# Substitutions in a minibinder designed against an acylphosphatase

The target, an acylphosphatase from Planctomycetota: MFAVQVRYYGRVQGVGFRATARDTARGFKLGGWVRNEPDGTVLLHAQGPESEVEAFLADLHERMSRFITREERTSVAASDKFSSRFEILR

The starting design, an 80-residue minibinder: MNLERFSSGGSPSDEERRRRALERFKDFAREMRREAEEDGASPAEAREAMRAQARYAIRYARALSDPELEREMREYFASQ

Computed backbone of the complex, before any changes:
């Protein structure tokens, strides 16, 4: 199971980032979550087949690129929670 | 845009496909408005984000070669 977390910097809160991530995830076989962070960044977790996760991240970047100034990507352990659903955490 | 993920499998009527697409993008717009409110976005910021998603929805309808869907998307997002 391939799993990553991505932290997005820029004008990323209040611009529909979380909604866009969930909408984008509908087209892929993956699970995970996205949330606003208190420091103004957005943190996203995605897990699933590597090709699905990579395609999802590419599409999300394309949709939100005007708002993103930097991304930090970290490989992480997969979670039993969120294995087949993508949720907005509030 | 990855249209292969939206065009494979069963064969709903064009009308049902259009209805589902409209519901998807209306749900998306509602969530965007909720996020703008939660995050205290200015009217200008909220408008910019909504315009970006309107362009995406129009592109989606054009990629499906569905001019009725494109018209409905344009009308919906113009009222937002």
């Amino acid at each position: 199971m391939f799993a990553v977390q991505v932290r997005y910097y820029g004008r990323v809160q209040g611009v529909g980032f979380r909604a866009t991530a969930r909408d984008t995830a509908r087209g892929f076989k993956l699970g995970g979550w996205v949330r606003n962070e208190p420091d103004g960044t957005v943190l996203l977790h995605a897990q699933g087949p590597e090709s699905e996760v990579e395609a999802f991240l590419a599409d999300l970047h394309e949709r939100m690129s005007r708002f993103i100034t930097r991304e930090e990507r970290t490989s992480v352990a997969a979670s039993d929670k969120f294995s087949s659903r993508f949720e907005i955490l509030r | 845009m990855n249209l292969e993920r939206f065009s494979s499998g069963g064969s709903p009527s064009d009308e049902e496909r259009r209805r589902r697409a409209l519901e998807r993008f209306k749900d998306f717009a509602r969530e965007m408005r909720r996020e703008a409110e939660e995050d205290g976005a200015s009217p200008a910021e909220a408008r910019e984000a909504m315009r970006a998603q309107a362009r995406y929805a129009i592109r989606y309808a054009r990629a499906l070669s569905d001019p009725e869907l494109e018209r409905e998307m344009r009308e919906y997002f113009a009222s937002q």

The site included the target's G14–V15–G16 loop, the helix that follows it from F17, and a second helix bearing R63, R66 and F67. Target arginines were plentiful, among them R18, R22 and R90. The binder's first helix lay along the loop and the adjoining helix, while its second faced target V15, R63 and F67.

All structures and binding changes here came from a computational model, and none was measured. Each mutant was made from the best design so far and compared with it.

## E35N

For the E35N mutant, predicted affinity declined sharply. In the binder's first helix, E35 had hydrogen-bonded to the backbone of target G16 through A19 and formed a salt bridge with target R18. The start of a helix exposes backbone NH groups that suit a carboxylate, and the shorter, neutral asparagine probably could not satisfy them as well. The mutant could not be placed reliably on the target, and it was dropped.

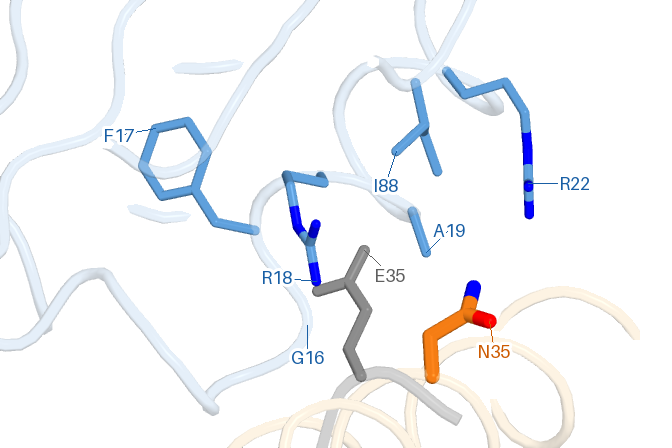
Binder E35N near target G16, F17, R18 and A19, with the old side chain gray, the new one orange and target residues blue. Throughout, dashed lines are the polar contacts of just the one model drawn; the description keeps to bonds found in a majority of the models.

## E38K

E38K left the binder's predicted hold on the target looser. Binder E38, a turn further along the helix, had paired with target R18 and R90. Lysine gave up both salt bridges and put a positive charge beside R90, which binder E31 also stopped pairing with. Replacing attraction with repulsion was the likely cost, and E38 stayed.

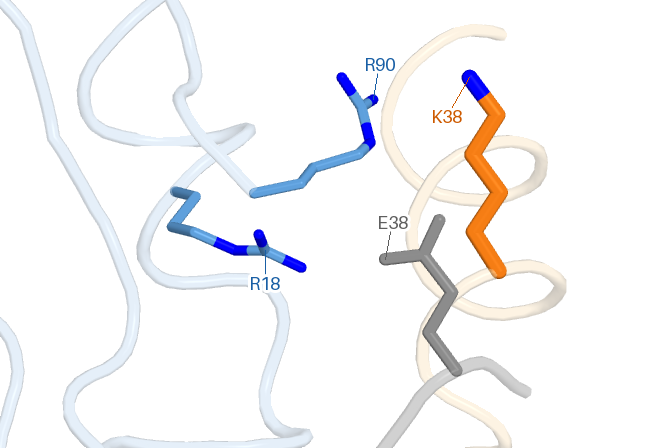
Binder E38K with target R18 and R90.

## E31F

E31F greatly destabilized the modelled complex. Binder E31, also in the first helix, had formed salt bridges with target R22 and R90. Phenylalanine rested against target A19, R22 and I88 but could not pair with a charge, and binder E35 lost part of its contact with the target backbone. The added packing apparently fell well short of compensating, so E31 was retained.

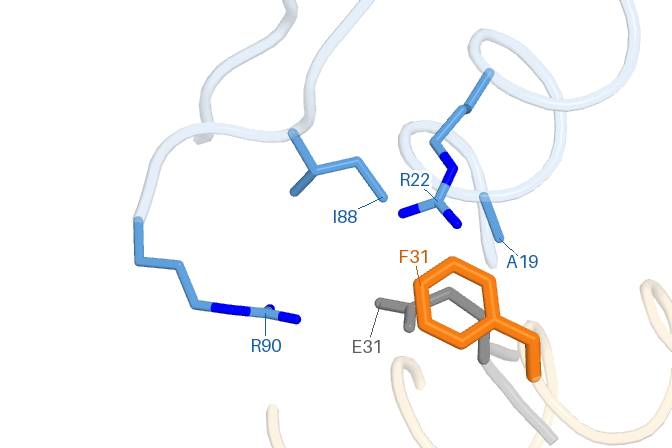
Binder E31F with target A19, R22, I88 and R90.

## R5L, R24Y and R34M

Modelled together, R5L, R24Y and R34M appeared to impair binding. In the binder's first helix, Y24 replaced a salt bridge to target D23 with a hydrogen bond and packing, while M34 lost contact with target R90. Binder L5, in the N-terminal loop, only grazed target R26 and G27. Removing arginines relieved some like-charge crowding, but binder E31 and E38 each lost a salt bridge too. No single substitution could be blamed, and none was kept.

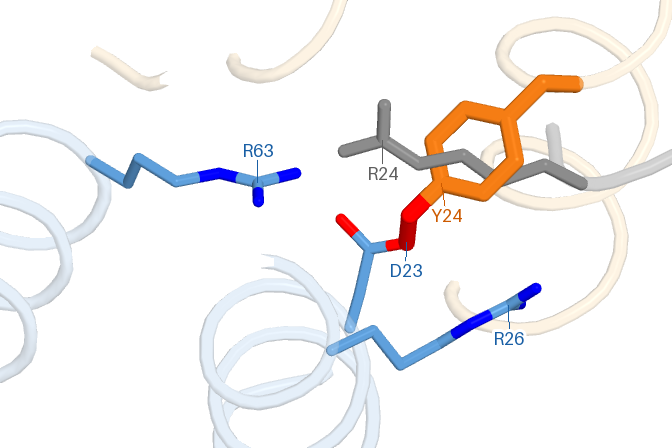
Binder R24Y with target D23, R26 and R63.

## A49W

With A49W, predicted binding worsened. Position 49, in the binder's second helix, packed against target V15 as either alanine or tryptophan. With the large ring, however, binder A41 lost contact with target G14, and binder E48 with target F67. Tryptophan may have wedged the surfaces apart, despite a new salt bridge from binder D27 to target R26. Alanine stayed.

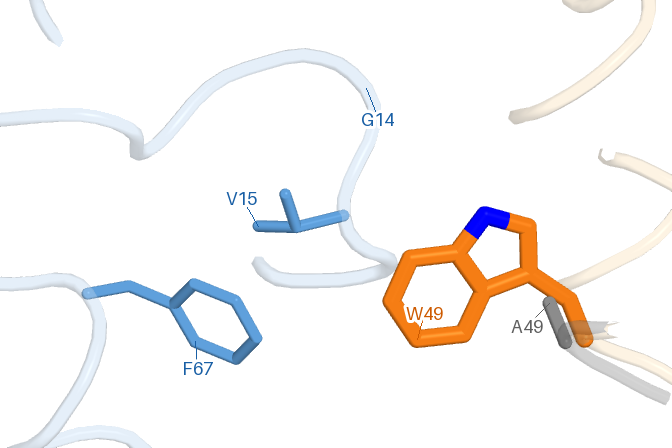
Binder A49W near target G14, V15 and F67, with the old binder laid onto the new pose.

## F28N

The predicted effect of F28N was favorable for binding. In the first helix, binder F28 had touched target A19, T20, D23 and R63, whereas asparagine touched only D23. Lost contacts do not explain a gain, though a small polar side chain may have suited this partly charged patch better than a bulky ring. This mutant became the best design so far.

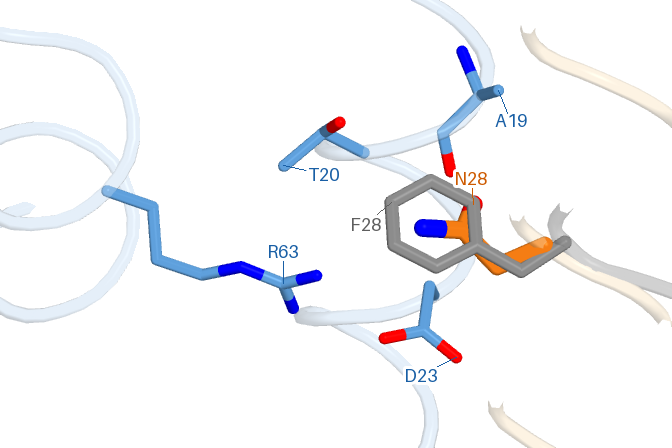
Binder F28N with target A19, T20, D23 and R63.

## E38I, E48D and Y56Q

For the mutant combining E38I, E48D and Y56Q, predicted affinity fell steeply. Binder E38 had paired with target R90. On the second helix, binder E48 had paired with target R11 and touched F67, and binder Y56 had leaned on target R63. The substitutions removed a charge, shortened an acid and took away a ring, any of which might have mattered. No dependable pose emerged to distinguish them, and all were discarded.

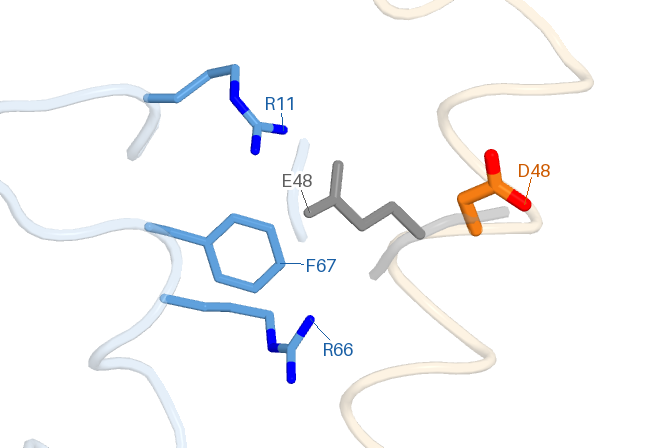
Binder E48D near target R11, R66 and F67, with the mutant laid onto the earlier design's pose.

## M32V

M32V tightened the binder's predicted hold on the target. Both methionine and valine, in the binder's first helix, packed against target G16. With valine, binder E35 gained a hydrogen bond to the backbone of target F17, binder A36 met target G14, and binder Q53 reached target T20, although a few other contacts lapsed. Glycine allows close approach, so the compact side chain plausibly let the helix settle against the loop. M32V was carried forward.

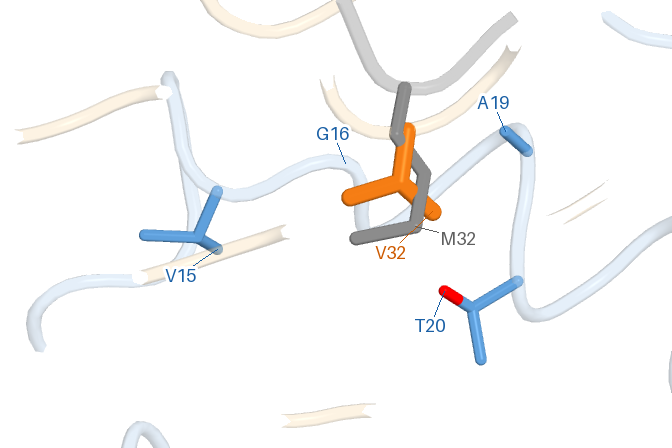
Binder M32V with target V15, G16, A19 and T20.

## N28M, A36V and R55D

Together, N28M, A36V and R55D destabilized the modelled complex. Binder M28 touched target D23 just as asparagine had, and binder V36 added target V15 to the contact with G14. In the second helix, binder D55 formed a new salt bridge with target R66. Extra bulk on the first helix may have outweighed that pairing, but the effects could not be separated, and the set was dropped.

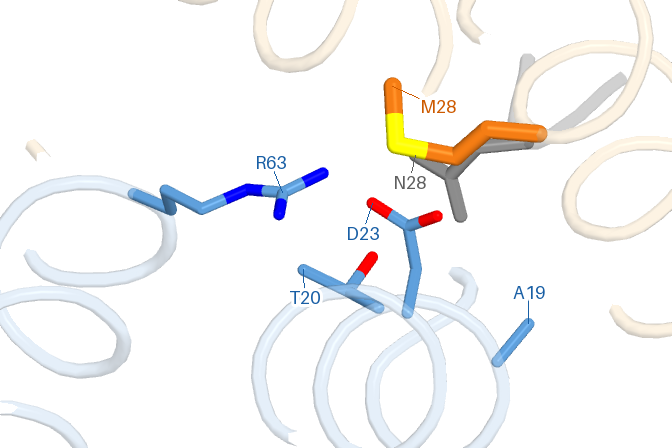
Binder N28M with target A19, T20, D23 and R63.

## G10S

In the model, G10S appeared to leave binding essentially unaffected. Neither glycine nor serine at this binder loop position made lasting contact with the target, so little change was unsurprising. G10 stayed.

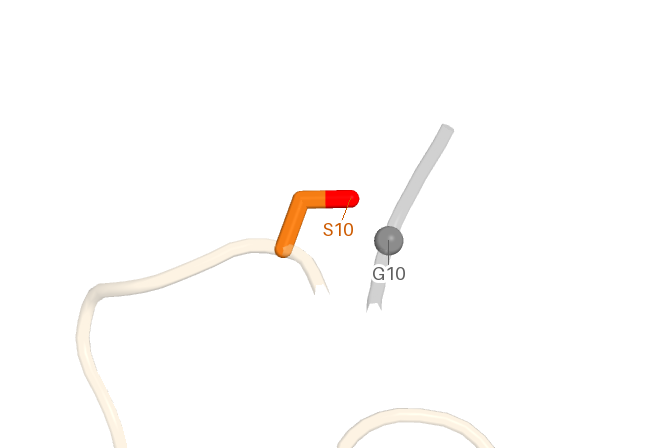
Binder G10S, with no target residue close enough to be drawn.

## L3P, R51E and R55D

With L3P, R51E and R55D, predicted binding improved. Two second-helix arginines without stable target contacts became acids: binder D55 paired with target R66, and binder E51 brushed it. Binder P3 made no lasting contact itself, but nearby binder R5 now engaged target G27 and E52, and binder F6 packed on G27. Better charge matching and a repositioned N-terminal loop were both plausible causes. R55D had also been in the earlier, unfavorable trio, so its salt bridge did not guarantee a gain. All three substitutions joined the best design so far.

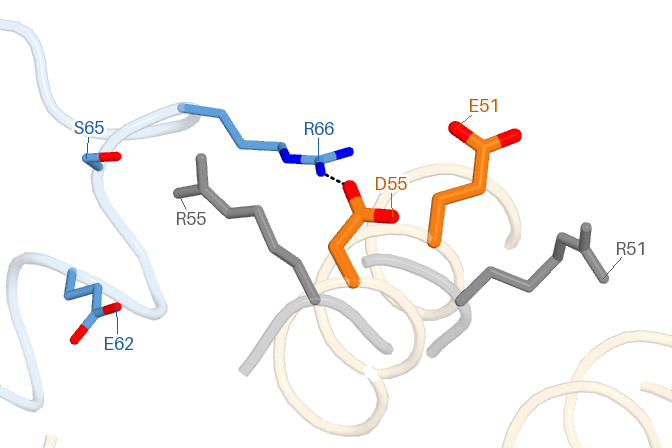
Binder R55D and R51E with target E62, S65 and R66.

## Y56W

The predicted effect of Y56W was roughly neutral. Binder Y56 had hydrogen-bonded to target D59 and packed on R63. Tryptophan lost the hydrogen bond but spread across target D59, E62 and R63, suggesting an even trade between two aromatic rings. Tyrosine was retained.

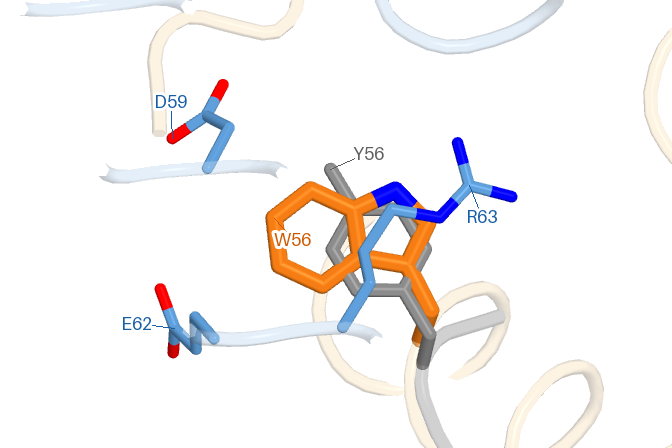
Binder Y56W with target D59, E62 and R63.

## E38I, E51S and Y56N

For the mutant with E38I, E51S and Y56N, predicted affinity dropped markedly. Binder I38 lost the salt bridge to target R90, while binder S51 remained only marginally in touch with target R66. Binder N56 still contacted target R63, now also through its backbone, but no longer bonded to D59. As in the earlier E38I mutant, the acid at 38 and the ring at 56 disappeared together, leaving their separate contributions unknown. None was kept.

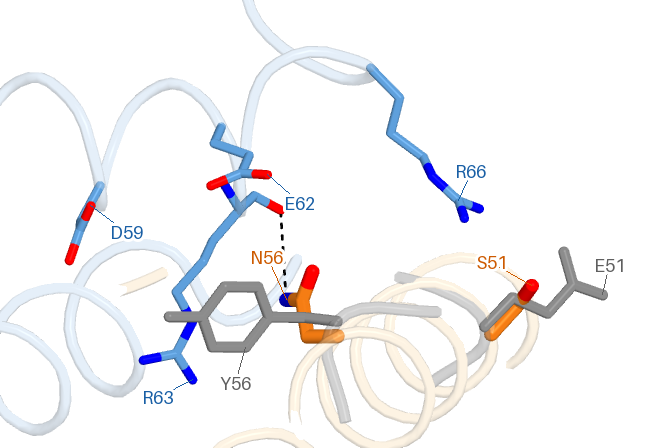
Binder Y56N and E51S with target D59, E62, R63 and R66.

## Q53A

Q53A left the binder's predicted hold about as it was. In the second helix, binder Q53 had hydrogen-bonded to target T20 and R63, and alanine reached neither. Such bonds may add little when they merely replace bonds to water. Q53 stayed.

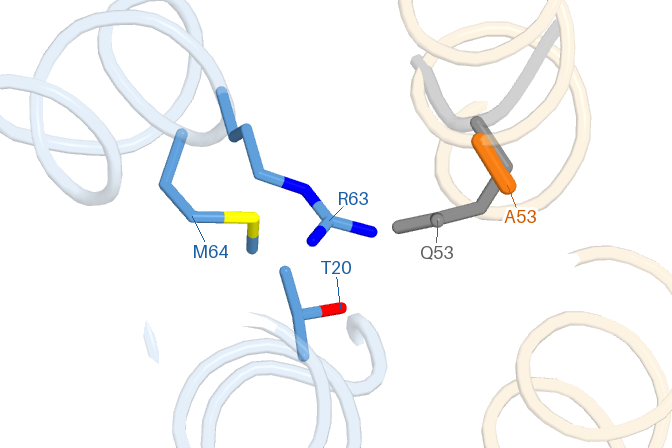
Binder Q53A with target T20, R63 and M64.

## E35S, A52W and R59Y

The combination of E35S, A52W and R59Y strongly destabilized the modelled complex. Binder S35 only skimmed target G16, R18 and A19, without glutamate's backbone hydrogen bonds or salt bridge. On the second helix, binder W52 kept alanine's contacts with target R66 and F67 and bonded to the R63 backbone, while binder Y59 lost the salt bridge to target E62. Given E35N, position 35 was a likely contributor, though it was not isolated here. The mutant was discarded.

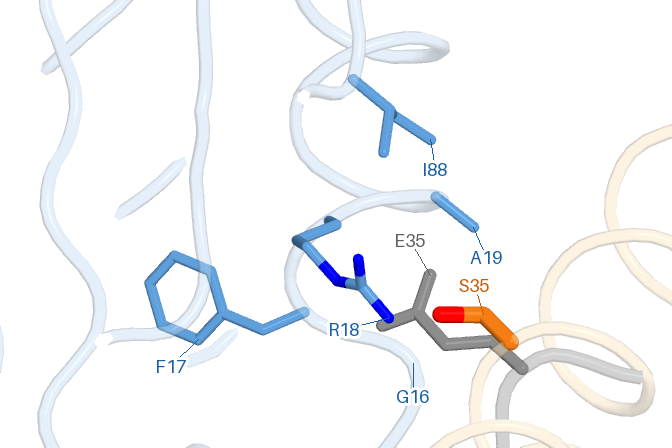
Binder E35S with target G16, F17, R18, A19 and I88.

## E31D

When modelled, E31D appeared to make little difference to binding. The binder's aspartate kept glutamate's salt bridge with target R22. Read alongside E31F, this suggested that charge mattered more than reach here. E31 was retained.

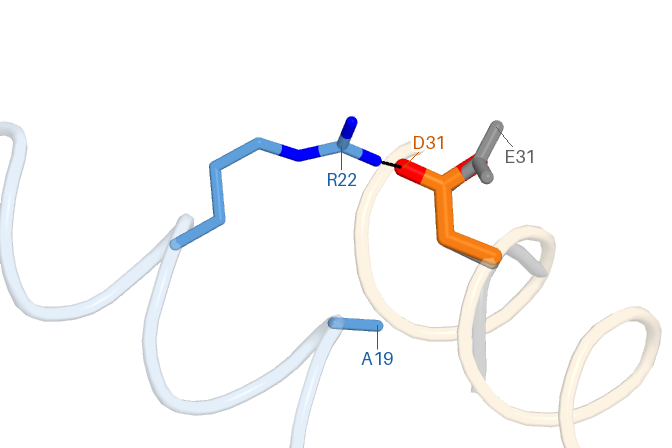
Binder E31D with target A19 and R22.

## E35D

With E35D, predicted binding worsened. The binder's aspartate paired with target R90 instead of R18 and lost the hydrogen bonds to the backbone of target F17, R18 and A19. Charge alone was apparently insufficient: a side chain one methylene shorter no longer engaged the start of that helix. E35 stayed.

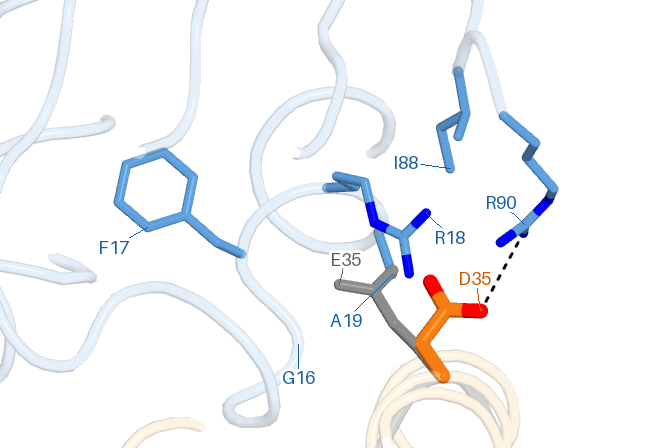
Binder E35D with target G16, F17, R18, A19, I88 and R90.

## The final design

The best design overall carried L3P, F28N, M32V, R51E and R55D. Its interface was confidently modelled, and it was predicted to bind far better than the starting design.

Its sequence: MNPERFSSGGSPSDEERRRRALERFKDNAREVRREAEEDGASPAEAREAMEAQADYAIRYARALSDPELEREMREYFASQ

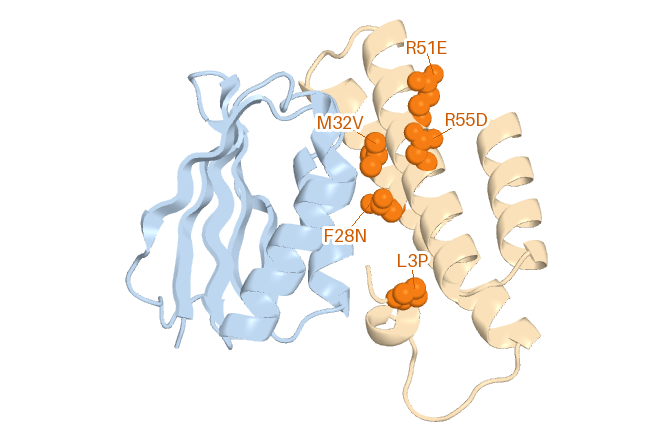
The whole final complex, with the target pale blue, the binder pale orange and side chains that differ from the start as orange spheres.

## What this target wants from a binder

Above all, the predictions favored glutamate at binder position 35, with the charge and length to engage target R18 and the backbone from F17 to A19. They also favored acids facing the neighboring target arginines: glutamate or aspartate at binder 31 for R22, and glutamate at binder 38 for R90. Acids at binder 51 and 55, near target R66, helped only as part of a combination.

Elsewhere on the binder, the predictions favored modest side chains: asparagine at 28 beside target D23, valine at 32 against target G16, and alanine at 49 against target V15. Either tyrosine or tryptophan served at 56, against target R63, while the hydrogen bonds from 53 appeared dispensable. They argued against shortening or neutralizing binder E35, putting a positive charge at 38, and placing bulky rings at 28, 31 or 49.